# Side-chain swaps in an antibody against PTS system transporter subunit IIB

The target was PTS system transporter subunit IIB: MNKKIVAVCESERSLNSLKMAANDLGFDLVYEIQENDNIKNELSIYDIEDASIVLFVTSDSIESIEKIDRFIDREFYEVDPKYIIEDAKSIVSEILIDLN

The starting antibody Fv, with its heavy chain (HC) and light chain (LC) each numbered sequentially: VH: EVQLVQSGAEVKKPGESLKISCKGSGYNFTGSWIGWVRQMPGKGLEWMGIIKLGDSDARYSPSFQGQVTISADKSITTAYLQWSSLKASDTAMYYCARQRYRFGPPILALWGQGTLVTVSS VL: DIVMTQTPLSSPVTLGQPASISCRSSQSLVDIFGDSQLSWLQQRPGQPPRLLIYEASNRFSGVPDRFSGSGAGTDFTLKISRVEAEDVGVYYCMQLLQEPYTFGGGTKVEIK

A model of the two together, with the target as the first chain:
């Protein structure tokens, strides 16, 4: 069963690292980018409801994420973009193990 | 709204027990770490310890080890700070704060409103 | 334990003038990514602490740009470029490199 991960990223760089991890680990990734309080590729409610897990990939904490109430009942992980850029595959592997 | 809501102010006598609470709401806090911070009257801040709500693992500052008990009830996303026998020197404001953990350095951006504990004869 | 030393203890400032607060740690706060794990908190009268700056220089979302943090390693500075009435309160530095996390003694900013 493929896991579906929904991500809110603060940059293209951290998103690209997640895309590489998705390819390597074989999970489905749906995403949006929030930069300067703007949302690009905004996630639909259906994407969020269908997700196995939500990743917040931001330097700040979840209190700063735009339209955060879309995720009110979703389990999530917070990940610093530097950690994702360094080794997204390792981090996501740990998260997928937690879900099992 | 994402918030930490603490239990109300307490007025107690030395020797009494007390358990104060910090409830996370607006989010699924099960995987969060909640820290406790003491502020004695007219004094600065002191980090007391921390607990992971999901696993209920508590860690303490050495200054507070054996002085208080930090616990959690993950089913209601609540952390607790507890004394078995209060002393007058426990009079202080107690704050809880959510600490980002694991896949990044700590950030303490979300704080409870505080619980004033007064212990006097 | 990492000891955090803050100066001054009190900083009376004329409205619209700058304020500068210093924090020094007893050992380096640099982590494995090269970032200094030092935060600045503001506590207004009667309120809980509020995060201003994390990792020495990163302004937390929603914090006015008149607040800035600088420094690395063991010496850190918080600056308020133009003090406003709502900036009255006590400011704390806090190291988050290792447990037990420790605070500076606080600096009271007040309008003179």
């Amino acid at each position: 069963m493929n896991k579906k991960i929904v991500a809110v990223c603060e940059s293209e760089r951290s998103l690209n690292s997640l895309k590489m991890a998705a390819n390597d680990l074989g999970f489905d990734l749906v995403y949006e980018i929030q930069e300067n309080d703007n949302i690009k590729n905004e996630l639909s409610i259906y994407d969020i409801e269908d997700a196995s897990i939500v990743l917040f990939v931001t330097s700040d904490s979840i209190e700063s994420i735009e339209k955060i109430d879309r995720f009110i009942d979703r389990e999530f992980y917070e990940v610093d973009p530097k950690y994702i850029i360094e080794d997204a595959k390792s981090i996501v592997s740990e998260i997928l193990i937690d879900l099992n | 709204e994402v918030q930490l809501v603490q239990s109300g102010a307490e007025v107690k006598k030395p020797g009494e027990s007390l358990k104060i609470s910090c409830k996370g709401s607006g989010y699924n806090f099960t995987g969060s770490w909640i820290g406790w911070v003491r502020q004695m009257p007219g004094k600065g801040l002191e980090w007391m310890g921390i607990i992971k709500l999901g696993d209920s693992d508590a860690r303490y500052s050495p200054s507070f080890q054996g002085q208080v008990t930090i616990s959690a009830d993950k089913s209601i996303t609540t952390a607790y700070l507890q004394w078995s026998s209060l002393k007058a020197s426990d009079t202080a404001m107690y704050y809880c704060a959510r600490q980002r953990y694991r896949f990044g350095p700590p950030i303490l951006a979300l704080w409870g409103q505080g619980t004033l504990v007064t212990v006097s004869s | 334990d990492i000891v955090m030393t803050q100066t001054p203890l009190s900083s009376p400032v004329t409205l619209g003038q700058p304020a500068s607060i210093s924090c020094r740690s007893s050992q380096s706060l640099v982590d494995i990514f090269g970032d200094s794990q030092l935060s600045w908190l503001q506590q207004r009268p009667g309120q809980p602490p509020r995060l201003l700056i994390y990792e020495a220089s990163n302004r937390f979302s929603g914090v006015p740009d008149r607040f800035s943090g600088s420094g690395a390693g063991t010496d850190f500075t918080l600056k308020i470029s133009r003090v406003e009435a709502e900036d009255v309160g006590v400011y704390y530095c806090m190291q988050l490199l290792q447990e037990p996390y420790t605070f500076g003694g606080g600096t009271k900013v007040e309008i003179k």

Every structure and outcome here came from a model's prediction, and none from an experiment.

## Trial 1: HC R98G and LC E55R

When HC R98G and LC E55R went into the binder, predicted affinity fell far below that of the starting design, the first baseline. HC R98 had formed salt bridges with target E63 and E78, and LC E55 with target K82. The variant could not be placed reliably, but glycine cannot bridge charges, and the new arginine may have repelled target K82.

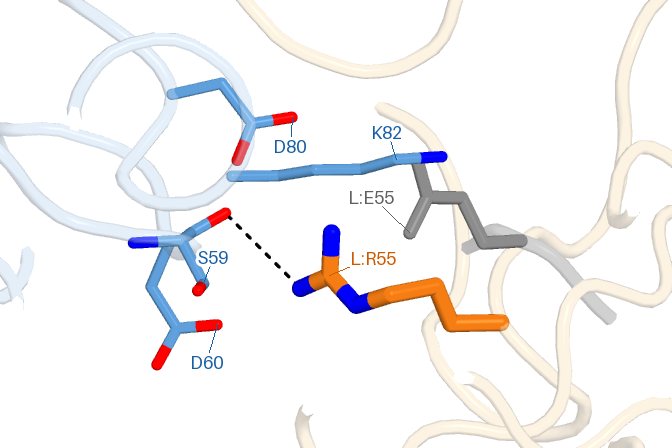
LC E55R, with the old side chain in gray, the new one in orange, and target S59, D60, D80 and K82 in blue. These views use one predicted model apiece and draw its polar contacts as dashes; a bond that most other predictions lack is treated as absent in the text.

## Trial 2: HC R100H and LC F60R

As for HC R100H with LC F60R, the variant was predicted to bind more loosely. HC R100 had hydrogen-bonded to the backbone of target T58 and paired with target D80, whereas histidine only grazed target E78. LC R60 gained salt bridges to target D60 and E63, apparently too little compensation.

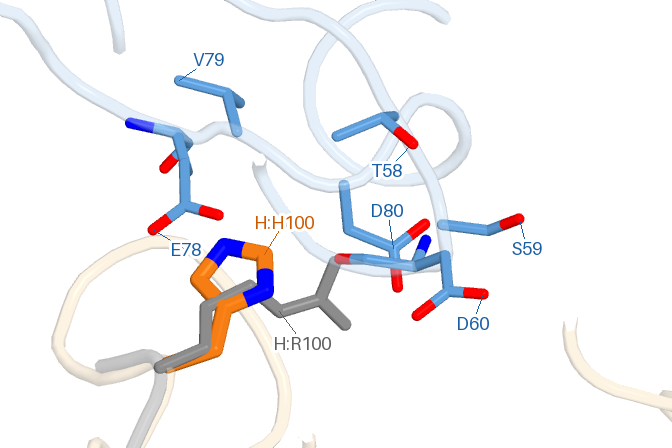
HC R100H beside target T58, E78 and D80.

## Trial 3: HC R102E, HC G104D and LC D35T

With HC R102E, HC G104D and LC D35T, modelled binding suffered badly. HC R102 had bridged to target E94 and D98, and LC D35 to target K82. No dependable structure emerged, but breaking those pairs while adding acids near an acidic surface was a plausible cause.

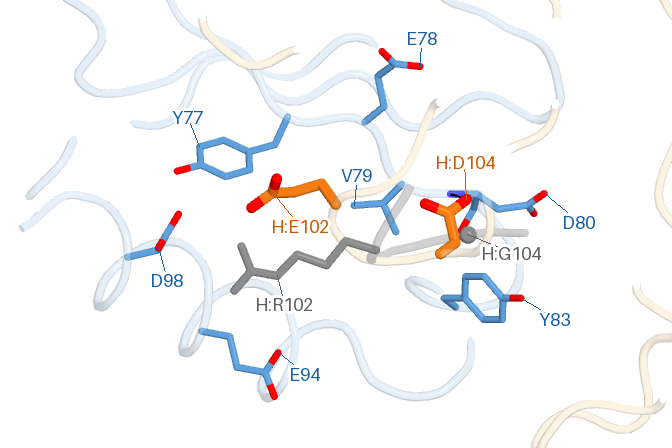
HC G104D and HC R102E near target D80, Y83, E94 and D98.

## Trial 4: HC R98M, HC G104W and LC F33K

Once HC R98M, HC G104W and LC F33K were applied, predicted binding went down steeply. Methionine lacked the charge behind HC R98's salt bridges, and lysine replaced a ring that had rested against target Y83 and E86. Tryptophan may also have crowded the loop, though the variant's position was too uncertain to tell.

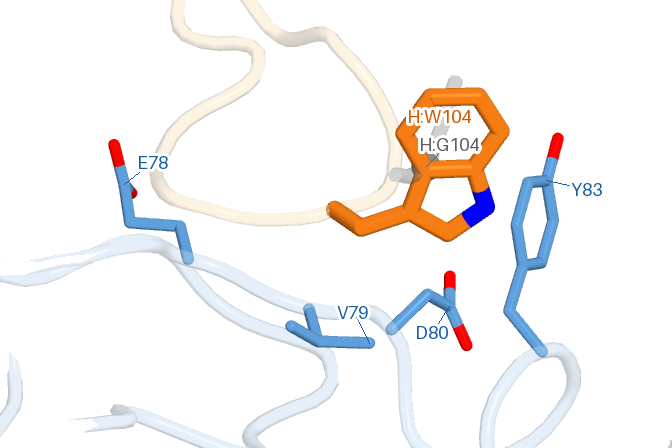
HC G104W, overlaid on the baseline's pose, near target E78, V79, D80 and Y83.

## Trial 5: HC R100G and HC I107A

Putting HC R100G and HC I107A into the binder sharply lowered computed affinity. The arginine had reached target T58, E78 and D80, and the isoleucine had leaned on target D60. Trimming both probably left this stretch poorly supported, although there was no trustworthy complex to inspect.

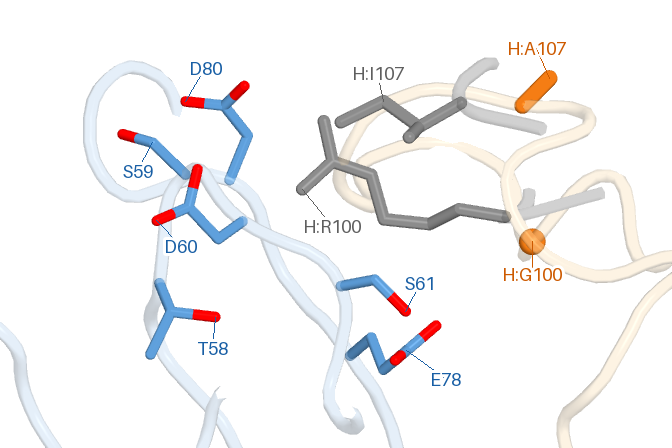
HC R100G and HC I107A with target T58, D60, E78 and D80.

## Trial 6: HC F103L and LC F33P

For HC F103L with LC F33P, the prediction was much looser binding. HC F103 had nestled among target Y77, V79, I91, E94 and I95, a largely hydrophobic patch. Leucine offered less surface, and proline removed the ring beside target Y83. With the binding geometry unresolved, either could have been responsible.

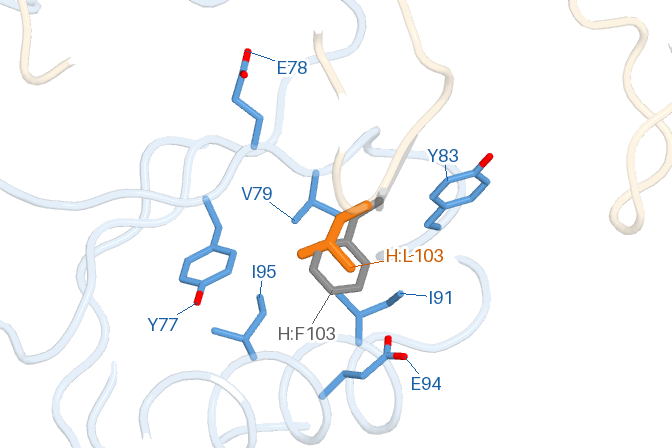
HC F103L among target Y77, V79, I91 and I95.

## Trial 7: HC G26W and HC F103V

In the case of HC G26W and HC F103V, predicted binding suffered. HC G26 had only brushed target I72, and where the tryptophan went was unclear because the complex was uncertain. Valine was probably too short to cover the patch that HC F103 had occupied.

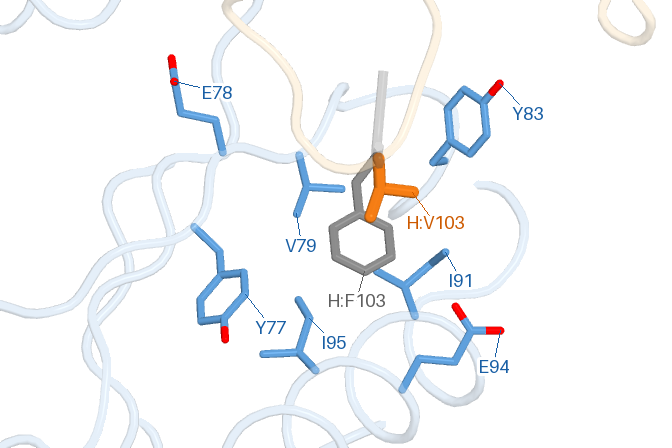
HC F103V facing target Y77, V79, I91 and I95.

## Trial 8: HC Y101N and HC G104M

Applying HC Y101N and HC G104M sent modelled binding down. Both positions had made little contact, and both gained some: asparagine bonded to the backbone of target E78, and methionine lay along target E78, V79 and D80. However, HC R100 lost its hydrogen bond to target T58 and its salt bridge to target D80, suggesting that the new contacts displaced better ones.

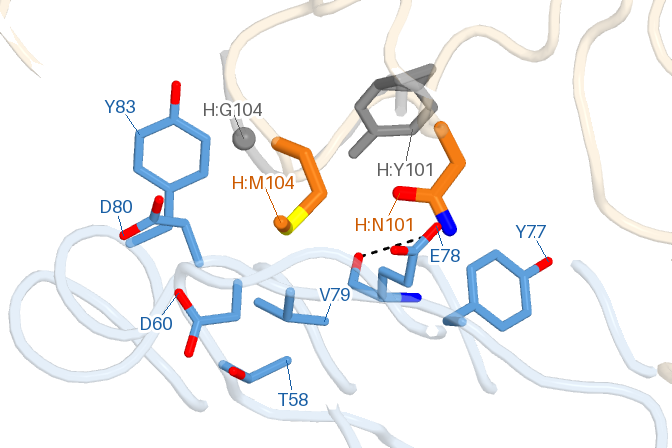
HC G104M and HC Y101N near target T58, E78, V79 and D80.

## Trial 9: HC K52E and LC S61K

When HC K52E and LC S61K went in, predicted affinity rose. LC S61 had scarcely reached the target, but the longer, positive lysine bridged to target D37 and E66 and bonded to the backbone of target S64. HC position 52 had no stable contact before or after, so contacts could not explain any part it played. Both swaps entered the baseline.

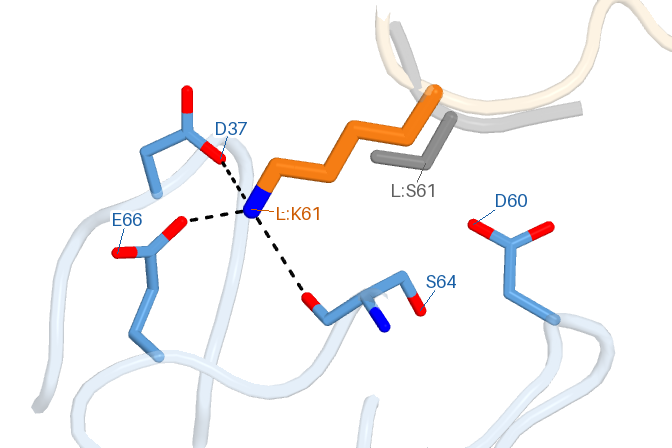
LC S61K with target D37, D60, S64 and E66.

## Trial 10: LC N58K and LC F60A

As for LC N58K with LC F60A, the variant was predicted to bind more tightly, and it became the baseline. The contacts did not show why. Lysine just reached target S59, alanine gave up most of the packing against target D60, and LC Y54 lost its hydrogen bond to that residue. Extra positive charge near an acidic loop may have helped.

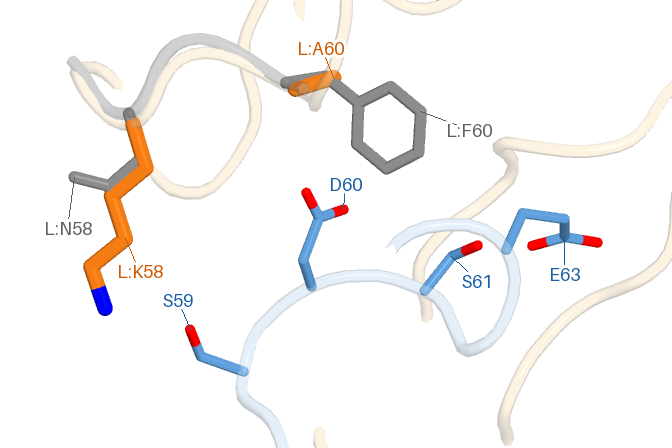
LC F60A and LC N58K beside target S59, D60, S61 and E63.

## Trial 11: HC R100G, HC G104V and HC A109V

With HC R100G, HC G104V and HC A109V, computed binding suffered greatly. HC V104 settled against target E78 and V79, and HC V109 against target S61 and E63. But glycine kept none of the arginine's contacts, and HC R98 lost its bridge to target E63. The added packing seemed a poor substitute for those polar interactions.

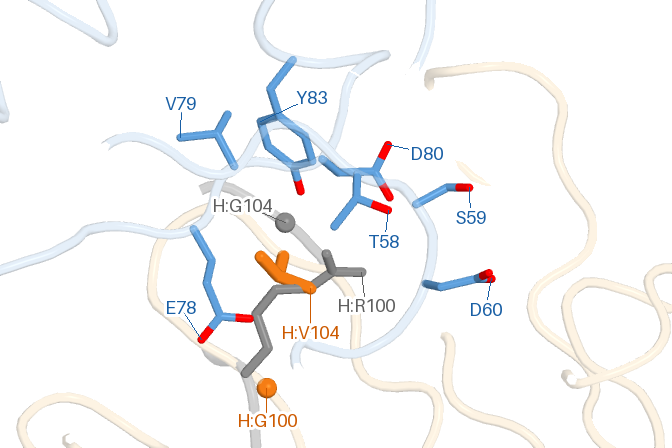
HC R100G and HC G104V near target T58, E78, V79 and D80.

## Trial 12: HC F103L and HC A109Q

After HC F103L and HC A109Q were applied, predicted binding went down. Leucine preserved the backbone hydrogen bond to target D80, but its packing shrank to target V79 alone, and HC R102 lost its bridge to target E94. Glutamine's new hydrogen bonds to target S61 and S64 apparently could not make up the difference.

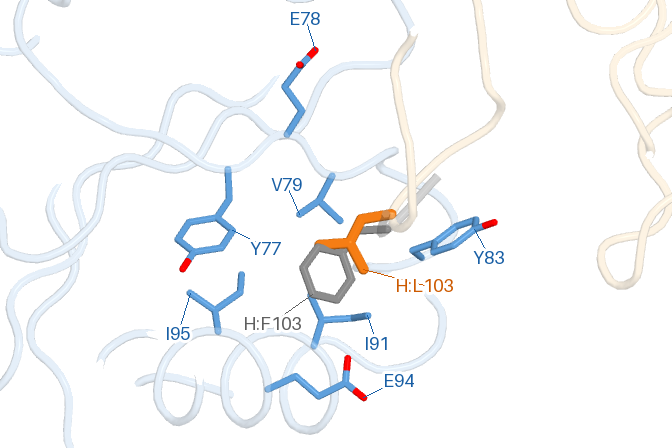
HC F103L with target Y77, V79, I91, E94 and I95.

## Trial 13: HC Y27F and HC P105R

Introducing HC Y27F and HC P105R made expected affinity plunge. HC Y27 had lain against target I62, E63 and F76, and HC P105 against target D80, K82 and Y83. Losing a hydroxyl looked milder than replacing a rigid proline with a long cation beside target K82, but the swaps were not separated and gave no reliable structure.

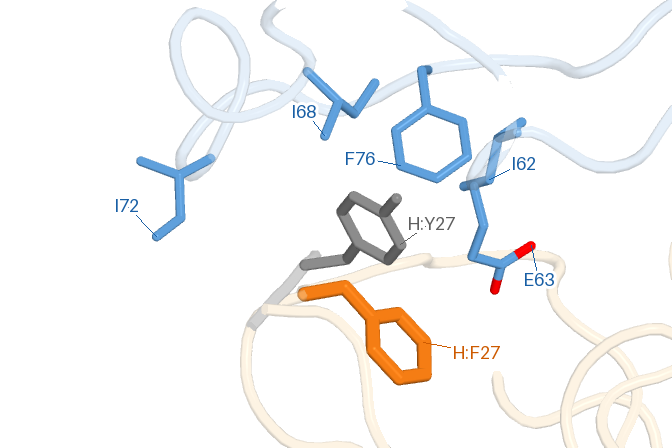
HC Y27F, overlaid on the baseline's pose, near target I62, I68, I72 and F76.

## Trial 14: HC R100P, LC I32K and LC K61S

For HC R100P, LC I32K and LC K61S, the prediction was tighter binding, and all three joined the baseline. LC K32 formed a salt bridge with target E86, where isoleucine had made no lasting contact. Proline surrendered the arginine's bonds, and serine gave up the bridges to target D37 and E66.

Meanwhile, HC Y101 took over bonding to the backbone of target T58, HC T30 bonded to target E75, and HC Y27 reached target I72. Because variants with glycine or histidine at HC position 100 had fared poorly, proline may have helped by shaping the loop.

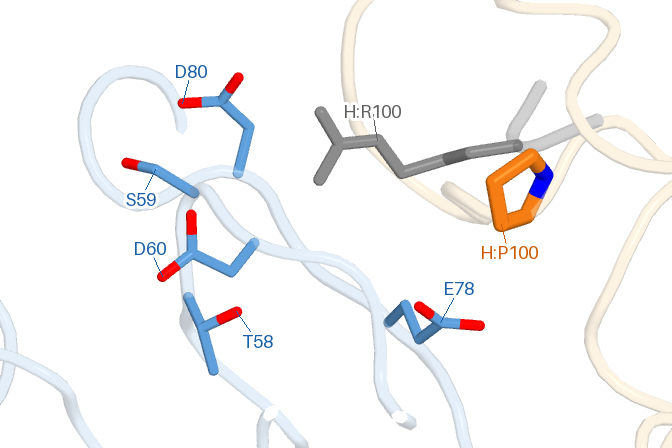
HC R100P beside target T58, S59, E78 and D80.

## Trial 15: HC P100R and LC S61K

In the case of HC P100R and LC S61K, modelled binding suffered. Arginine regained its bridge to target D80, and lysine its bridges to target D37 and E66. Yet HC Y101 lost its hold on target T58 and E78, and HC T30 its bond to target E75. With LC K32 present, the proline and serine pair was therefore preferred, perhaps because it let those other residues engage.

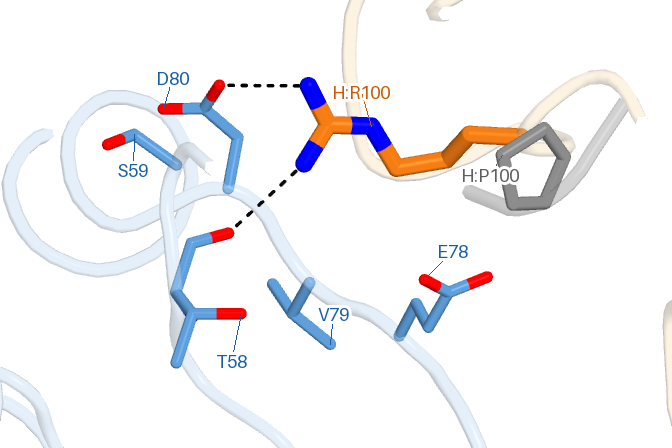
HC P100R with target T58, S59, E78, V79 and D80.

## What this target wants from a binder

The best design came from trial 14 and was predicted to bind far better than the start. It carried HC K52E, HC R100P, LC I32K, LC N58K and LC F60A.

Its sequence was: VH: EVQLVQSGAEVKKPGESLKISCKGSGYNFTGSWIGWVRQMPGKGLEWMGIIELGDSDARYSPSFQGQVTISADKSITTAYLQWSSLKASDTAMYYCARQPYRFGPPILALWGQGTLVTVSS VL: DIVMTQTPLSSPVTLGQPASISCRSSQSLVDKFGDSQLSWLQQRPGQPPRLLIYEASKRASGVPDRFSGSGAGTDFTLKISRVEAEDVGVYYCMQLLQEPYTFGGGTKVEIK

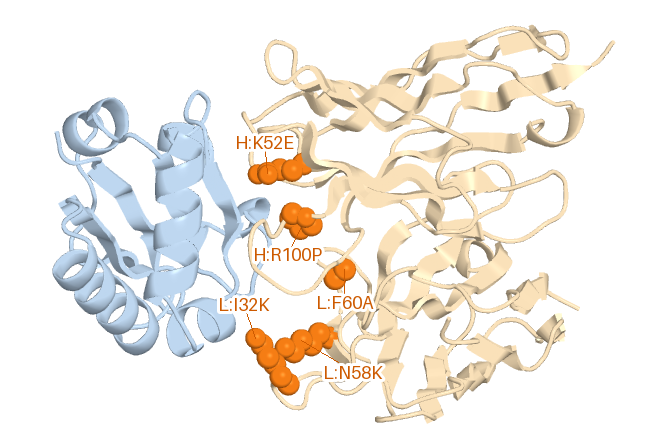
The whole final complex, with the target in pale blue, the binder in pale orange and side chains that differ from the start as orange spheres.

The predictions favored an aromatic anchor at HC F103, covering target V79, I91 and I95 while its backbone bonded to target D80. Other rings broadened the interface: HC Y27 and HC F29 against target F76, HC Y101 along target E78 to D80, and LC F33 against target Y83. Prolines at HC positions 100 and 105 appeared to suit the central loop.

They also favored charges matched to their local partners. HC R98 paired with target E78, HC R102 with target E94 and D98, and LC K32 with target E86, while the acidic LC D35 and LC E55 met target K82.

The predictions disfavored variants that shrank HC F103, put glycine at HC position 100, enlarged HC G104, or removed the positive charge of HC R98 or HC R102. Swaps always came in groups, so these position-by-position preferences remained inferences. Even added salt bridges did not guarantee better predicted binding when contacts elsewhere were lost.